The starting design is a 115-residue nanobody directed at an LprI family lysozyme inhibitor from Rhodanobacter. Every structure and outcome described here comes from computational prediction, and none from an assay.

Target: MKGKLLSLLATFLVAPALATTPAPVCDIEMQSNQMERGMCAARLYKQADDYLNQLYKQQVKYEVDAKDLRDAQKAWLEYRDKSCAYEAPQSPPDVQGGSDEAEEKYRCLASYTLERARRLEDYIECQSWNGPCISGRASK

Starting design: QVQLQESGGGLVQAGGSLRLSCAVSGIIFSIYDLYWYRQAPGKQRELVAIISVEGLTFYADSAKGRFTISRDNTKNTVYLQMDNLKPEDTAVYYCNAKDDDARYWGQGTQVTVSS

The predicted pose of the binder on its target:
């Protein structure tokens, strides 16, 4: 009786899987030249950024007051951008060379952005989960 | 019928500038990535610059800092501004439009840079 009841309660507490990492829109390794690799990387970054924004909007719906989440997200955006400026430096616009710079930049931005998206997925899962949580507060 | 027509080529002295244009008809221009290629005599065709649907630009090493690709969706035209031209830039320049399904080529315009 108790095991059947706990199974039913766990079933009712499973949130819908509304937020899943989208399939990549392109494969960088299948591109035939450095500039097309850069363009693919930029599209993967755009896709990751859109997904992160979806997760952020979803998590905000669970917040009584989203100020701390917003402040954390703003700090993270600055961290990502500075980290990628360090890891994937760009030549000045008037300097010849650097055809691989776009790919390196957007790979970096996409990687950090997907990592942050993973974190927001955990926050969202925590809101629907009836156990220990890595996000700030249990839902009210 | 899809048509890509390059213009603006010609003879220019080293250090000079040219602006290439490619007028496009027969497609919905705004949904295509636009490319400039060039081919020098006896050499393989090489990609020079890309401007994506989103307006992002990408350049070959030899072009970055000297060439600027741009697009005007109201005129269905892609441009290549070429500054500080060198004799090694002498080639036939081709525009190209690509989406997920198709790629279309222009006939090319000759650029000759004298020393």
């Amino acid at each position: 009786m108790k095991g059947k009841l706990l199974s039913l309660l766990a079933t009712f507490l499973v949130a819908p899987a509304l937020a899943t990492t989208p399939a990549p829109v392109c494969d960088i390794e299948m591109q035939s030249n450095q500039m097309e690799r850069g363009m693919c990387a930029a599209r993967l970054y755009k896709q990751a950024d859109d997904y992160l924004n979806q997760l952020y909007k979803q998590q905000v719906k669970y917040e009584v007051d989203a100020k701390d989440l917003r402040d954390a997200q703003k700090a993270w955006l600055e961290y990502r951008d500075k980290s990628c400026a360090y890891e994937a430096p760009q030549s000045p616009p008037d300097v010849q060379g650097g055809s691989d710079e776009a790919e390196e930049k957007y790979r970096c931005l996409a990687s950090y952005t997907l990592e942050r998206a993973r974190r927001l997925e955990d926050y969202i899962e925590c809101q629907s989960w009836n156990g220990p949580c890595i996000s700030g507060r249990a839902s009210k | 019928q899809v048509q890509l027509q390059e213009s603006g080529g010609g003879l220019v002295q080293a250090g000079g500038s040219l602006r290439l244009s490619c007028a496009v008809s027969g497609i919905i221009f705004s949904i295509y990535d636009l490319y400039w290629y060039r081919q020098a005599p006896g050499k393989q065709r090489e990609l020079v610059a890309i401007i994506s649907v989103e307006g992002l630009t990408f350049y070959a090493d030899s072009a970055k800092g000297r060439f600027t690709i741009s697009r005007d969706n109201t005129k269905n035209t892609v441009y290549l501004q070429m500054d500080n031209l060198k004799p090694e830039d002498t080639a036939v320049y081709y525009c190209n439009a690509k989406d997920d399904d198709a790629r279309y080529w222009g006939q090319g315009t000759q650029v000759t840079v004298s020393s």

Numbering runs sequentially along each chain, not by an antibody scheme, and residues are the binder's unless labelled as the target's.

The nanobody lies against a target helix and a nearby loop. L47, I50, S52, F58 and A60 gather around target M35 and M39. D33 and E54 form salt bridges with target R43, while Y35 and R103 engage target E36. Framework residues D61, K64, R66 and K86 hydrogen-bond to the target's Q96–S99 loop, and K64 also pairs with target E101. Each mutant is compared with the template, the best design up to that point.

D33W/V53Q replaces a CDR1 aspartate that lies against target M39 and pairs with target R43, and a CDR2 valine that grazes that arginine. With these edits installed, the binder is predicted to be far inferior. No reliable complex emerges. Tryptophan removes a negative charge and adds bulk, either of which could disturb the fit.

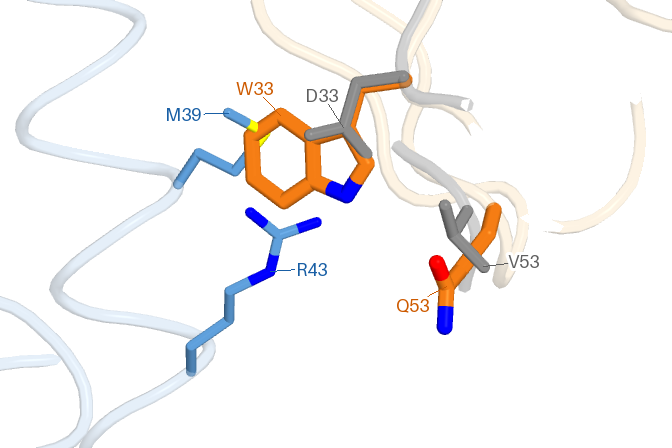
D33W/V53Q laid onto the template's pose near target M39 and R43, with old side chains gray, new ones orange and target residues blue. Only one of the repeated predictions is pictured each time, with dashes for its possible hydrogen bonds; a bond that most other predictions lack is treated as absent in the text.

D33Q/S52R changes the same aspartate and a CDR2 serine touching target M39. Predicted affinity is severely compromised, and the binder's placement becomes uncertain. Glutamine cannot form the salt bridge, and the new arginine may be repelled by target R43.

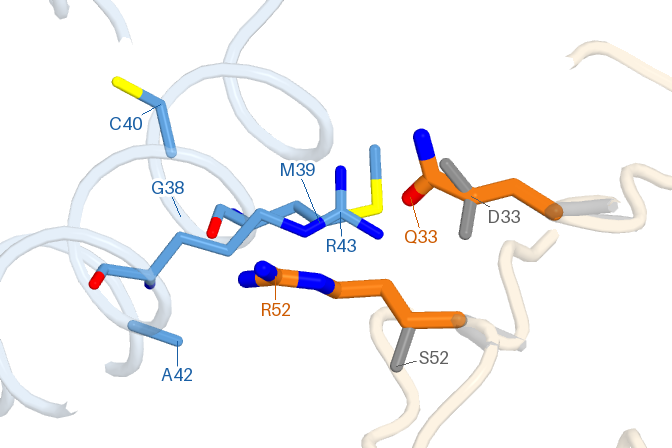
D33Q/S52R laid onto the template's pose near target M39, A42 and R43.

Y35G/F58V replaces the CDR1 tyrosine hydrogen-bonded to target E36 and the CDR2 phenylalanine covering target M35, G38, M39 and A102. Introducing the pair brings a steep decline in predicted binding. The model finds no convincing pose, plausibly because removing both rings hollows out the interface.

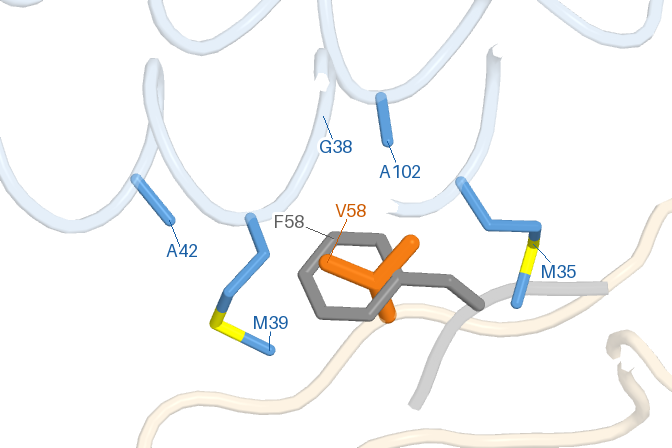
F58V with target M35, G38, M39, A42 and A102.

I50T/L56Y alters two CDR2 residues, one resting on target M35 and E36, the other brushing target A42 and Y106. The pair is strongly unfavorable for predicted binding, and no pose can be trusted. Threonine probably covers the methionine poorly, though tyrosine could also crowd the edge.

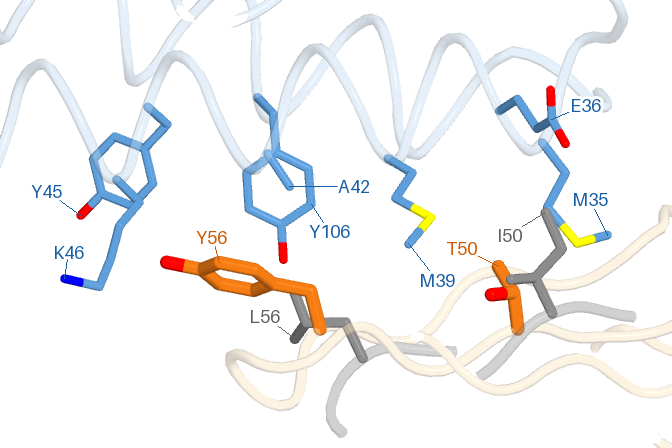
I50T/L56Y with target M35, E36, A42 and Y106.

F58Q/Y59R changes the ring over the target methionines and a neighbor in faint contact with target M35 and S99. This mutant is expected to be a much poorer binder. Its docking is unresolved, and a polar amide seems ill suited to the nonpolar patch beneath position 58.

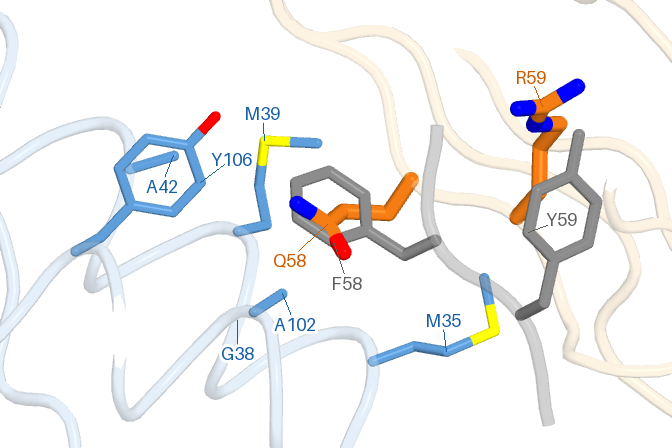
F58Q/Y59R with target M35, G38, M39 and A102.

L34M/V53S replaces a CDR1 leucine without lasting target contact and the valine skimming target R43. Predicted affinity is improved, and the mutant becomes the template. M34 stays off the target and S53 still only skims the arginine. Elsewhere, R66 settles against target Q96 and K64 loses its packing with target G97. These contacts do not explain the gain.

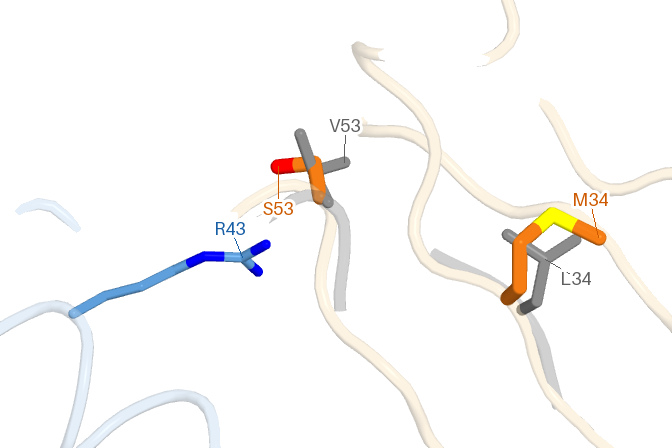
L34M/V53S with target R43.

D33W/D99T changes the aspartate paired with target R43 and a CDR3 aspartate that has no stable target partner. The result is a sharp drop in modelled binding, with no dependable pose. Since only position 33 has steady contacts to lose, it is the likelier cause.

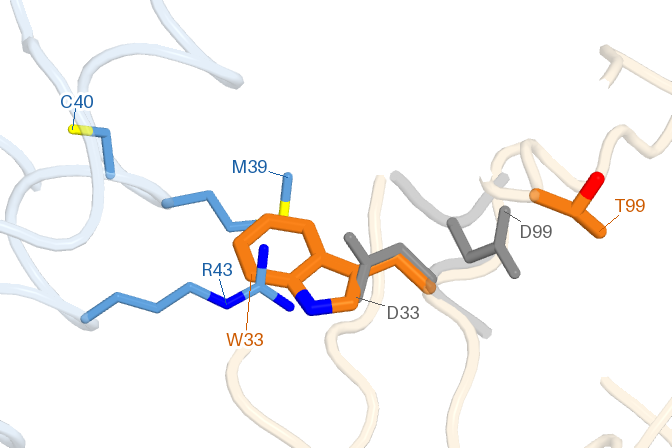
D33W/D99T laid onto the template's pose near target M39, C40 and R43.

D33Y/E54Q replaces both acids that pair with target R43. It is highly unfavorable for computed binding. The complex is no longer well defined, consistent with neither neutral replacement being able to balance the arginine's charge.

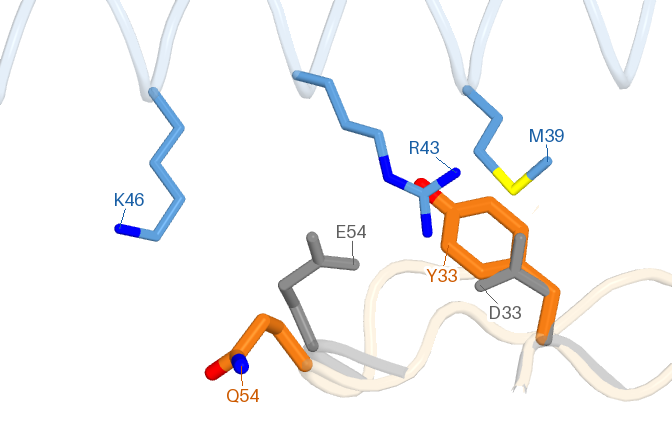
D33Y/E54Q laid onto the template's pose near target M39, R43 and K46.

D99N/A102S alters two CDR3 residues, neither in steady contact with the target. With these edits in place, the binder is predicted to be superior, and both join the template. The new side chains also stay clear of the target, but K98 gains a salt bridge to target E36. Removing the adjacent negative charge may free this lysine, although the edits are not tested separately.

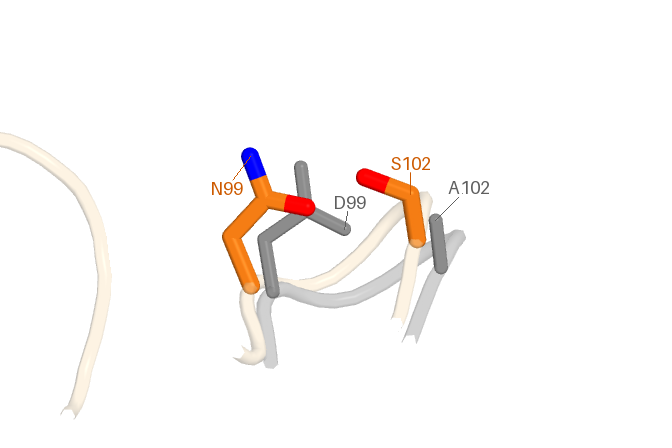
D99N/A102S, with no target residue close enough to be drawn.

Y35L/I50L replaces the tyrosine bonded to target E36 and the isoleucine against target M35 and E36. Predicted affinity is heavily compromised. L35 hardly reaches the glutamate, L50 lies on target M35 and M39, and D61 loses its contacts with target G97 and G98. Giving up the hydrogen bond and reshaping the packing may shift the binder enough to loosen its hold on the loop.

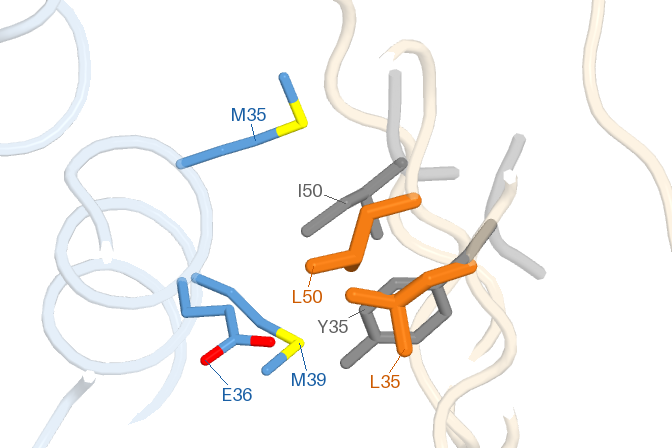
Y35L/I50L with target M35, E36 and M39.

D33F/S53I changes the aspartate at target M39 and R43 and the serine at the arginine's margin. Introducing them produces a large fall in predicted binding, and no credible pose remains. Two hydrophobic side chains probably make poor company for a charged group that has lost one of its partners.

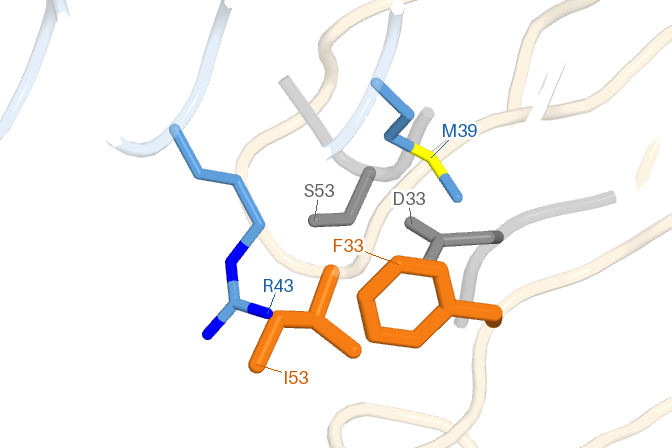
D33F/S53I laid onto the template's pose near target M39 and R43.

F58I/Y59I replaces the ring spanning target M35, G38, M39 and A102 and the tyrosine lightly touching target M35 and S99. The pair is unfavorable for predicted binding. I58 keeps the first three contacts but trades target A102 for target S99, and I59 forms backbone hydrogen bonds with target G97 and S99. E54 and L56 gain contacts along the helix, while D33 leaves target M39 and D61 leaves target G97. Isoleucine appears to preserve much of the nonpolar contact, but in a rearranged, less favorable fit.

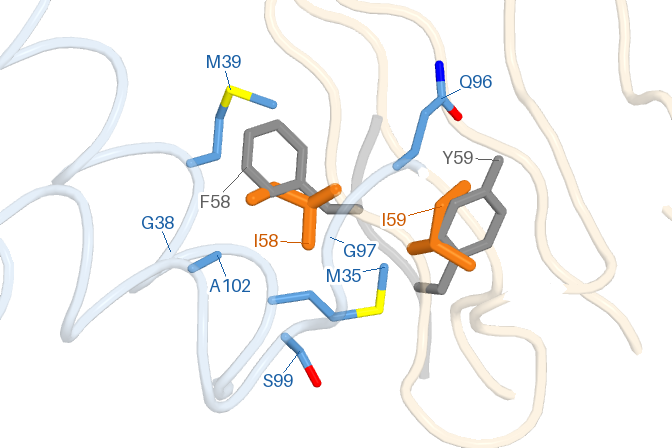
F58I/Y59I with target M35, G38, M39, G97, S99 and A102.

L56D/T57P changes the leucine at the fringe of target A42 and Y106 and a threonine with no persistent target contact. The mutant is expected to be a better binder and becomes the template. D56 forms a salt bridge with target K46, E54 now lies against target R43 and K46, and K64 regains its packing with target G97. The added charge pair is a plausible reason, though P57, which stays off the target, may help by stiffening CDR2.

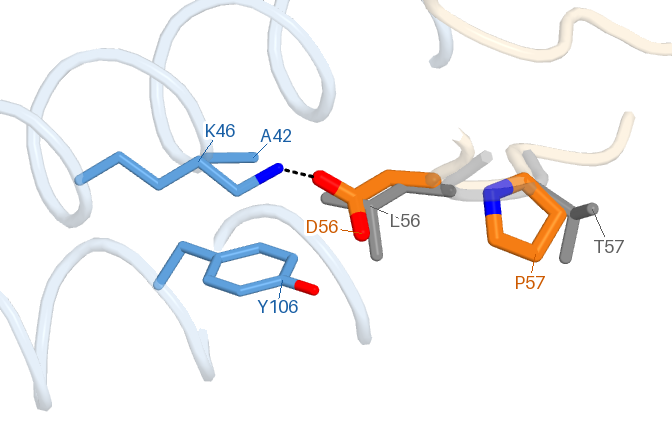
L56D/T57P with target A42, K46 and Y106.

F58Q/Y59P replaces the phenylalanine, which now also reaches target A42, and its lightly engaged tyrosine neighbor. Computed affinity is badly compromised, and the binding mode is uncertain. Glutamine again offers little to a nonpolar surface, and proline may distort the strand.

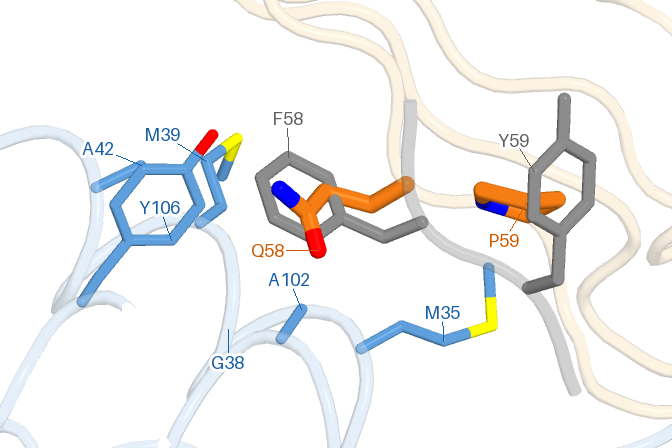
F58Q/Y59P with target M35, G38, M39, A42 and A102.

D33W/E54G replaces both salt-bridge partners of target R43, which also touch target M39 and K46, respectively. Introducing these edits gives a major decline in predicted binding. The model cannot place the binder reliably, probably because the arginine again loses both its counter-charges.

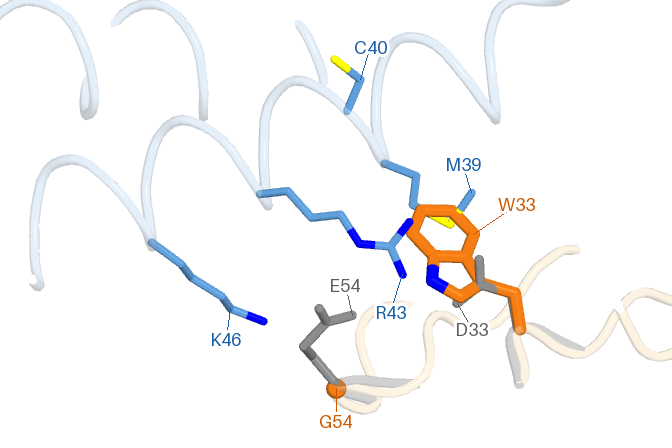
D33W/E54G laid onto the template's pose near target M39, R43 and K46.

Y35F/Y59A removes the hydroxyl bonded to target E36 and the ring that grazes target M35 and S99. It is very unfavorable for predicted binding. F35 still leans on the glutamate but cannot hydrogen-bond to it, A59 keeps the faint contacts, and E54 no longer rests against target K46. The missing hydrogen bond is the most evident explanation, though Y59 may also support the binder's own fold.

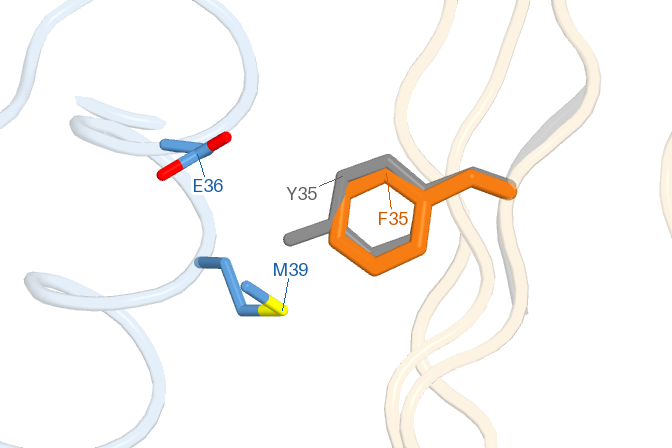
Y35F with target E36 and M39.

The best design carries L34M/V53S/L56D/T57P/D99N/A102S. It is predicted to bind far better than the starting design, with a confidently modelled interface.

Final design: QVQLQESGGGLVQAGGSLRLSCAVSGIIFSIYDMYWYRQAPGKQRELVAIISSEGDPFYADSAKGRFTISRDNTKNTVYLQMDNLKPEDTAVYYCNAKNDDSRYWGQGTQVTVSS

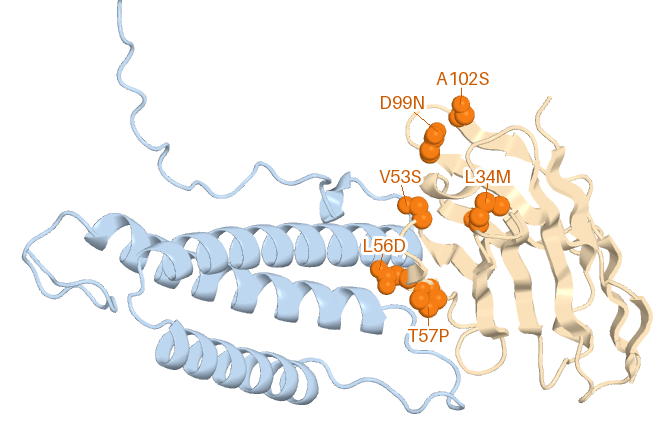
The final complex, with the target pale blue, the binder pale orange and side chains that differ from the start as orange spheres.

The predictions favor a nonpolar center bordered by complementary charges. Target M35 and M39 are best covered by phenylalanine at 58 and isoleucine at 50, supported by L47, S52 and A60. Target R43 and K46 call for acids at 33, 54 and 56, and target E36 for the Y35 hydroxyl and the positive charge of K98. D61, K64 and R66, left unedited, hold the target's Q96–S99 loop.

The predictions disfavor neutral or bulky residues at 33, loss of the acid at 54 or the hydroxyl at 35, and smaller or polar residues at 58. Every mutant that replaces Y59 also fares worse, although each changes F58 or Y35 too. Because all edits come in pairs, these single-position preferences are inferences. The predicted gains all come from positions with faint or no initial target contact, leaving the central side chains in place.